Editing a nanobody against small ribosomal subunit protein uS8

Our target is small ribosomal subunit protein uS8 from Candidatus Levybacteria: MNYPVGDFLIRIKNAYMAGKKEVVAPSSKNILAISKILEEEGYIKKTKENKEERKIIVELSYSGRIPALSDVKLVSKPSVHEYFGKRKLMRATRAHGISVVTTNKGIMTSKKARSIGVGGELICHIS

Our starting nanobody, numbered sequentially along its chain, is: QVQLQESGGGLVQAGGSLRLSCAASGQTFRLKGMGWFRQAPGKEREFVALINLVNDKTYYADSVQGRFTISRDNAETTVYLQMNSLKPEDTAVYYCAAGFLGNRREAEEMEYWGQGTQVTVSS

Computed backbone of the complex, before any changes:
């Protein structure tokens, strides 16, 4: 597996399905960025970085027994679309959940990419 | 479904304080953000405050920063808005709102709304 961001996201999904309280993963700029997006959107409780060991610790969150993250859908091929149009963004918003894109300014939600006017490639959908 | 019930509104003199409460009931397990919007007559509904129900991070409109504090009950899905140093321009109907994302502060991104509670600040 040569897709560290995808592996990280699947590890989070699997940990939730197993009822775990935390996930330890290798730290990288991209993994930190996507972990912070999950935290800000409410899919995980907290991201802790151990810079000495180059690890991150992701604290998971449940409401009772219900995970804060239900699903991750990795895109099998990166999208080559430059920018999400208003109509596509509205449909994503209505379905709840987020789309995460990689851009020349970093990994961000499609909402943020639209607000700052950058295009990017779709990484995943999270719900 | 989720139902939101506000309480705590009323009439207060400028410089005074009020505390609003919002209790969420029903299937609240998917809620990740709860907060408050307000609407004065003839104006658009505007954001006031939000708390992320997963990590407790808080967000405030510039106009209330430092005067209002949002908080929640750890055991229940209830949020509070402590409003201090109230001004006549804070007069509005205050609406509780809740949604499925923890950092969204636009009205159109909120999934559920309360019926509103009137706050009136007299000079």
């Amino acid at each position: 597996m040569n897709y560290p961001v995808g592996d990280f996201l699947i590890r989070i999904k699997n940990a939730y399905m197993a009822g775990k309280k935390e996930v330890v993963a290798p730290s990288s700029k991209n993994i930190l960025a996507i972990s912070k997006i999950l935290e800000e959107e409410g899919y995980i409780k907290k991201t802790k970085e151990n810079k000495e060991e180059r690890k991150i610790i992701v604290e998971l969150s449940y409401s009772g027994r219900i995970p804060a993250l239900s699903d991750v859908k990795l895109v099998s091929k990166p999208s080559v679309h430059e920018y999400f149009g208003k109509r596509k963004l509205m449909r994503a918003t209505r379905a709840h959940g987020i789309s995460v894109v990689t851009t020349n300014k970093g990994i961000m939600t499609s909402k943020k990419a639209r607000s700052i006017g950058v295009g990017g490639e779709l990484i995943c959908h999270i719900s | 479904q989720v139902q939101l019930q506000e309480s705590g509104g009323g009439l207060v003199q400028a410089g005074g304080s009020l505390r609003l409460s919002c209790a969420a009931s029903g299937q609240t397990f998917r809620l990740k953000g709860m907060g408050w919007f307000r609407q004065a007559p003839g104006k658009e509904r505007e954001f006031v405050a939000l708390i992320n129900l997963v990590n407790d991070k808080t967000y405030y409109a510039d106009s209330v920063q430092g005067r209002f504090t949002i908080s929640r009950d750890n055991a229940e899905t209830t949020v509070y808005l402590q409003m201090n140093s109230l001004k006549p321009e804070d007069t509005a109907v205050y609406y509780c709102a809740a949604g499925f994302l923890g950092n969204r502060r636009e009205a159109e991104e909120m999934e559920y709304w309360g019926q509103g509670t009137q706050v009136t600040v007299s000079s």

Every structure and outcome here is a computed prediction, untested by experiment.

We begin, with the starting design as the reference, by changing the binder's arginine 104 to lysine and glutamate 109 to alanine, both in CDR3. Given these edits, the model expects greatly diminished binding. Arg104 forms a salt bridge with the target's Glu41, and Glu109 forms one with its Lys111. The mutant cannot be placed reliably, but alanine has no charge to offer, and lysine may not reproduce arginine's geometry. We keep neither edit.

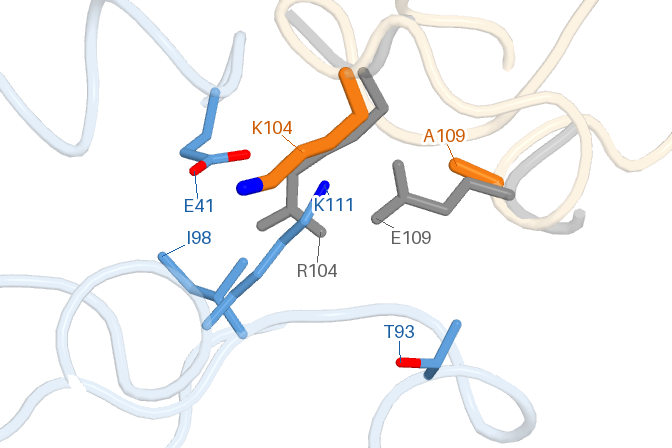
Arginine 104 to lysine and glutamate 109 to alanine, overlaid on the reference pose, with old side chains gray, new ones orange, and target residues, including Glu41 and Lys111, blue. Here and below, any dashes link polar atoms that lie close in one sampled model; the description keeps to bonds found in a majority of the models.

Next come valine 54 to glutamine, in CDR2, and glycine 102 to arginine, in CDR3. Against the reference, this mutant ranks far lower for predicted binding. Val54 rests on the target's Gly42 and Lys45, while Gly102 hydrogen-bonds to its Glu41, backbone to backbone. No dependable pose emerges. Such a close approach may leave little room for arginine, though either edit could be responsible.

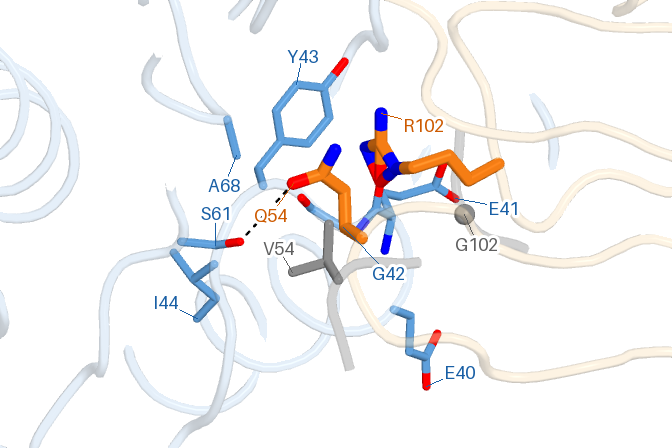
Valine 54 to glutamine and glycine 102 to arginine, near target Glu41, Gly42 and Tyr43.

Now take phenylalanine 29 to tryptophan, in CDR1, with glycine 102 to serine. This mutant is predicted to associate much less readily than the reference. Phe29 normally lies against the target's Ile66, but the new complex is too uncertain to read. Suspicion falls on Gly102, whose replacement is shared with the previous mutant.

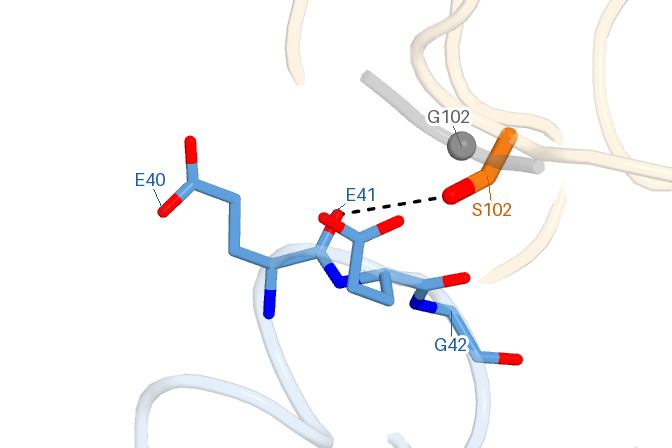
Glycine 102 to serine, beside target Glu40, Glu41 and Gly42.

With phenylalanine 29 to tyrosine and glutamate 109 to aspartate, we get a stronger predicted hit than the reference. Tyrosine keeps the ring against the target's Ile66. The shorter Asp109 retains the salt bridge to target Lys111 without packing against it, and the binder's Arg30 loses its hydrogen bond to target His96. These contacts don't explain the gain. Both edits go into the new reference.

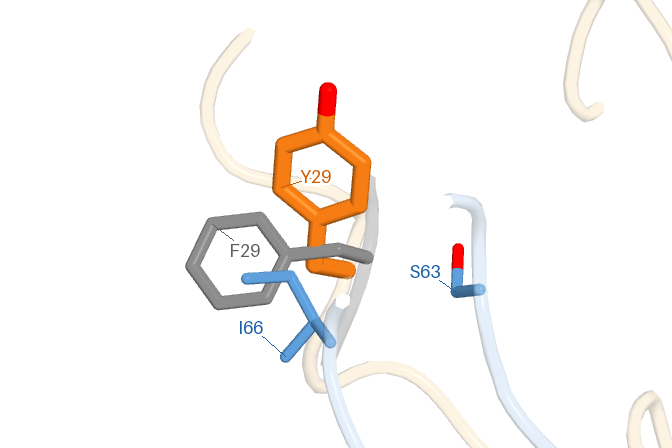
Phenylalanine 29 to tyrosine, beside target Ser63 and Ile66.

The next mutant combines tyrosine 29 to phenylalanine, arginine 30 to serine and glycine 99 to serine. By prediction, it should bind more avidly than the reference. The restored Phe29 still meets the target's Ile66, and neither position 30 in CDR1 nor position 99 in CDR3 touches the target consistently, before or after. An effect on loop shape is possible, but we cannot single out an edit. This becomes the reference.

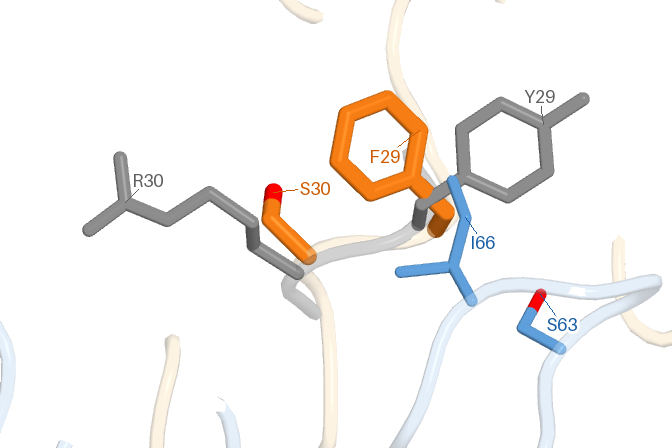
Tyrosine 29 to phenylalanine and arginine 30 to serine, with target Ser63 and Ile66.

Changing asparagine 103 to serine, in CDR3, seems to enhance predicted affinity. Asn103 leans on the target's Glu40; serine keeps that contact and adds a hydrogen bond to Glu41. Nearby, the binder's Leu101 now reaches Glu41 too, while its Glu108 gains a salt bridge to target Lys111 and its Asp109 settles against that lysine. The smaller side chain probably lets the loop sit more snugly. We carry it forward.

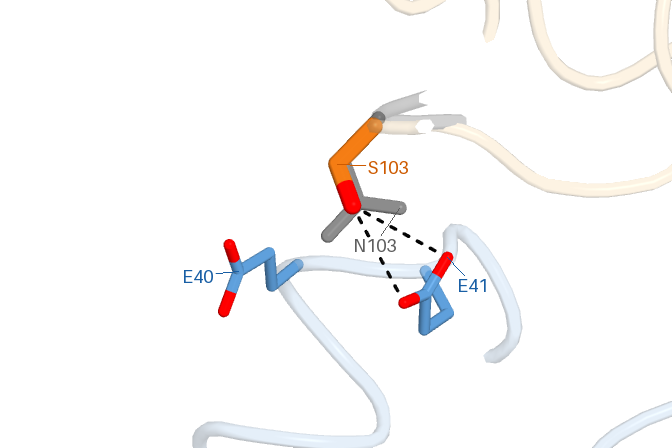
Asparagine 103 to serine, beside target Glu40 and Glu41.

Given glycine 102 to alanine, arginine 104 to glycine and aspartate 109 to serine, the model expects much weaker binding than for this new reference. Ala102 presses on the target's Glu41 without the backbone hydrogen bond. Gly104 cannot form the salt bridge to Glu41, and Ser109 offers target Lys111 a hydrogen bond in place of a charge pair. The binder's Leu101 also slips off target Glu41 and Tyr43. Any of these losses could contribute.

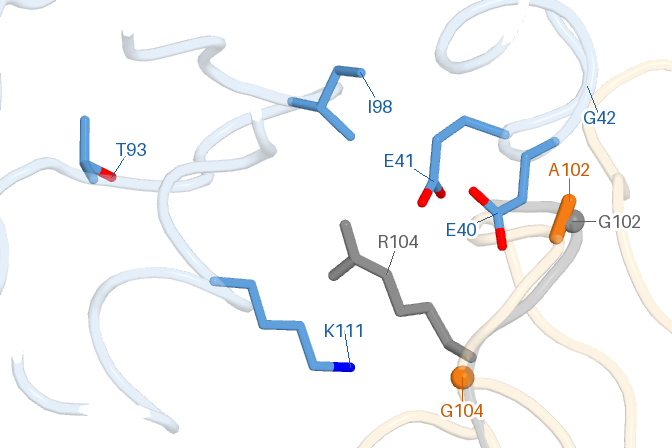
Glycine 102 to alanine and arginine 104 to glycine, near target Glu41, Ile98 and Lys111.

Consider phenylalanine 29 to tyrosine, leucine 101 to glutamate and glycine 102 to aspartate. Compared with the reference, this mutant ranks far lower in computed binding. Leu101 normally nestles among the target's Glu41, Tyr43, Gly97 and Ile98. We have no trustworthy pose for the mutant, but its new acids would plausibly be repelled by target Glu40 and Glu41, and glutamate suits a partly hydrophobic patch poorly.

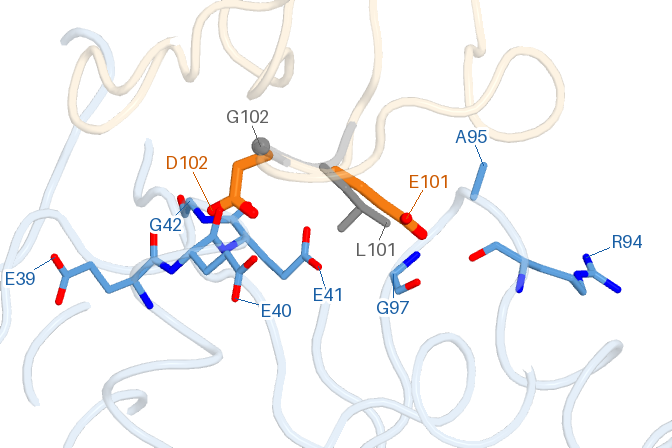
Leucine 101 to glutamate and glycine 102 to aspartate, overlaid on the reference pose near target Glu40, Glu41 and Gly97.

What about glycine 102 to methionine alone? The mutant is predicted to associate far less readily than the reference. Side-chain contact with the target's Glu41 replaces the backbone hydrogen bond. The binder's Leu101 lets go of target Glu41 and Tyr43, and its Lys32 stops packing against target Ala68. The earlier Ala102 mutant shows these same losses, suggesting that even a small side chain here displaces the loop.

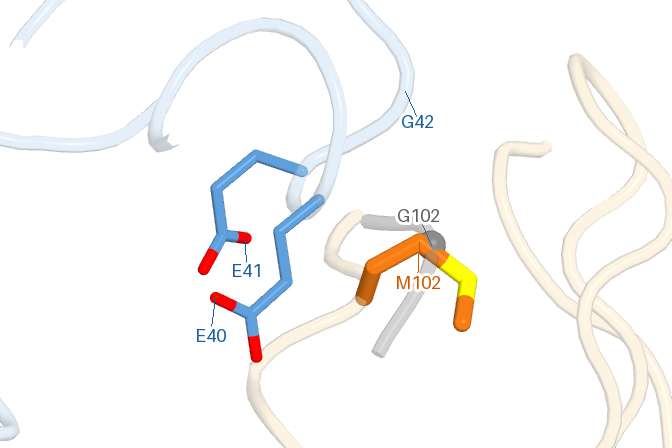
Glycine 102 to methionine, beside target Glu40, Glu41 and Gly42.

In CDR2, asparagine 52 to aspartate gives a much weaker predicted hit than the reference. Asn52 hydrogen-bonds to the backbone of the target's Glu40. Aspartate has nearly the same shape, but its side chain cannot donate that bond and brings negative charge toward a run of glutamates. That is a likely explanation, although the model finds no convincing placement to confirm it.

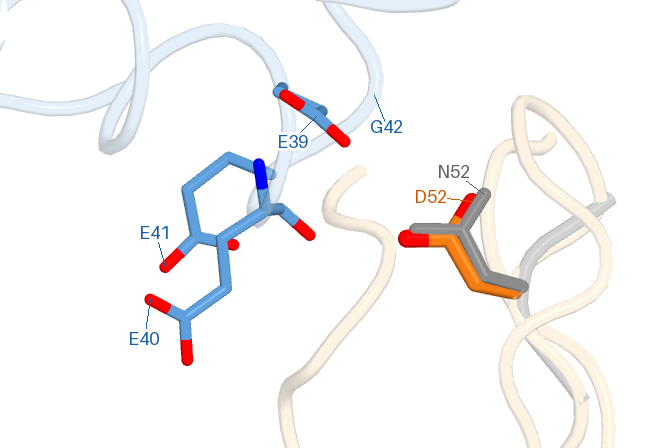
Asparagine 52 to aspartate, overlaid on the reference pose beside target Glu39, Glu40 and Glu41.

The mutant with phenylalanine 100 to tyrosine, in CDR3, is expected to bind about as the reference does. Phe100 only grazes the target's Ala95 and His96, and tyrosine just brushes His96, so the added hydroxyl apparently finds little to do. The binder's Asp109 loses its packing against target Lys111 at no evident cost. The reference stays.

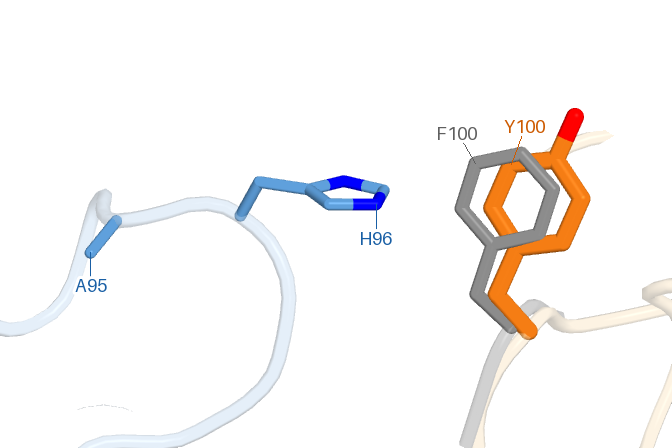
Phenylalanine 100 to tyrosine, beside target Ala95 and His96.

On its own, phenylalanine 29 to tryptophan seems to leave predicted affinity intact. The larger ring lies on the target's Ile66 as the smaller one does. That points to Ser102 as the trouble in the earlier pairing, although the reference has since changed. We keep phenylalanine.

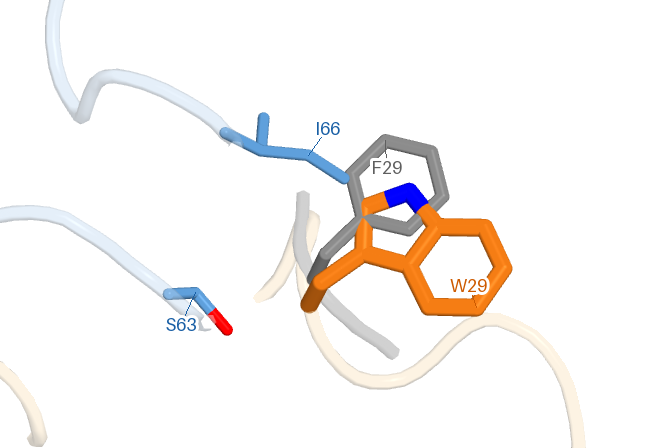
Phenylalanine 29 to tryptophan, beside target Ser63 and Ile66.

Given asparagine 52 to glutamine, leucine 101 to glycine and glycine 102 to alanine, the model expects binding far below the reference. With no reliable pose, we can only reason from the old contacts. Glutamine may overshoot the backbone of target Glu40, glycine removes the side chain lying on target Tyr43 and Ile98, and alanine may disturb the backbone bond to target Glu41.

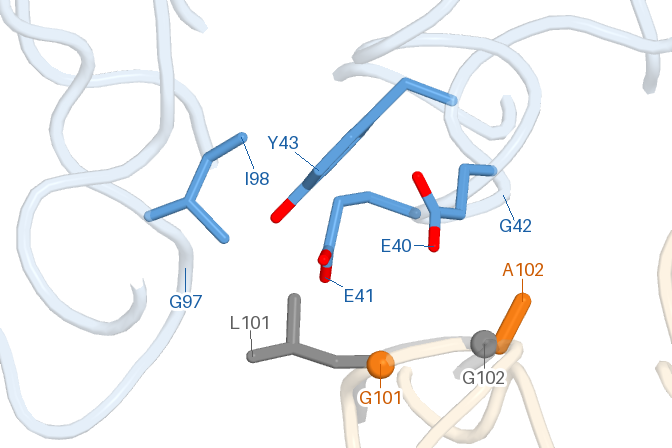
Leucine 101 to glycine and glycine 102 to alanine, near target Glu41, Tyr43 and Ile98.

Now we pair asparagine 55 to glycine, in CDR2, with leucine 101 to phenylalanine. Set against the reference, this mutant ranks much lower for predicted binding. Gly55 gives up the hydrogen bond to the backbone of target Glu39 and merely skims Lys45. Of leucine's partners, Phe101 retains only target Ile98, and the binder's Ser103 trades its bond to target Glu41 for a backbone bond to Glu40. The ring may fit poorly, but we cannot separate the two edits.

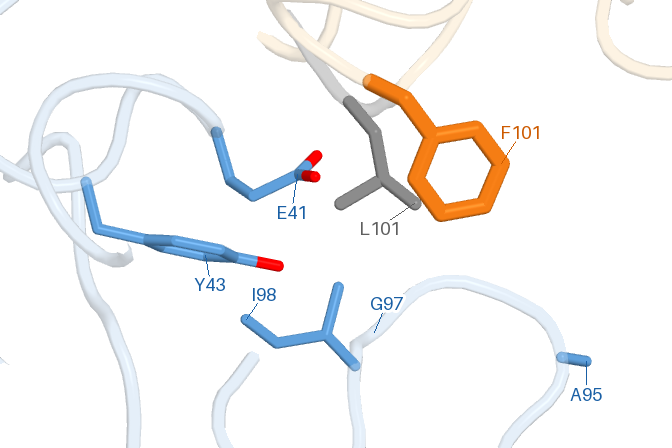
Leucine 101 to phenylalanine, among target Glu41, Tyr43, Gly97 and Ile98.

With the binder's glutamate 111 to aspartate, in CDR3, the mutant is predicted to associate about as readily as the reference. Either acid makes only glancing contact with the target's Ala95, which probably explains the indifference. The binder's Asp109 again stops packing against target Lys111. We leave the edit behind.

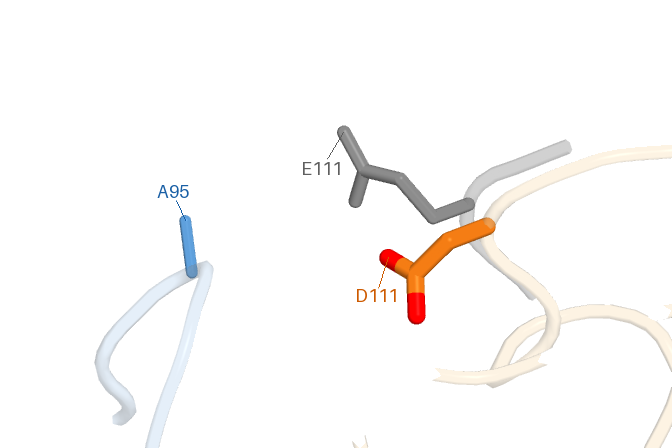
Glutamate 111 to aspartate, beside target Ala95.

The best design overall therefore carries arginine 30 to serine, glycine 99 to serine, asparagine 103 to serine and glutamate 109 to aspartate. It has a confidently modelled interface and is predicted to bind far better than the start.

Its sequence is: QVQLQESGGGLVQAGGSLRLSCAASGQTFSLKGMGWFRQAPGKEREFVALINLVNDKTYYADSVQGRFTISRDNAETTVYLQMNSLKPEDTAVYYCAASFLGSRREAEDMEYWGQGTQVTVSS

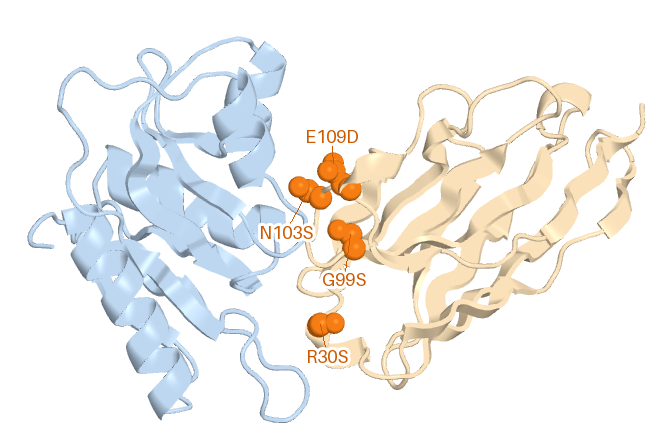
The whole final complex, with the target pale blue, the binder pale orange, and side chains that differ from the start as orange spheres.

So what does this target want? The predictions favor a binder that closely follows the target's stretch from Glu39 to Tyr43. In CDR3, that means glycine at 102 for the backbone hydrogen bond, leucine at 101 against target Tyr43 and Ile98, and a small, polar serine at 103. They favor keeping Arg104 opposite target Glu41 and acids at 108 and 109 opposite target Lys111, though no single edit isolates those charges.

In CDR2, the favored design has neutral amides at 52 and 55 bonding to the target's backbone, with Val54 packed alongside. In CDR1, Lys32 holds the backbone of target Ala68, and position 29 accepts any of the aromatic rings tried. Binder positions 100 and 111 tolerate conservative edits. The predictions argue most clearly against a side chain at 102 or an acid at 52 and, on the evidence of combined edits, against replacing Leu101 or stripping away the salt bridges.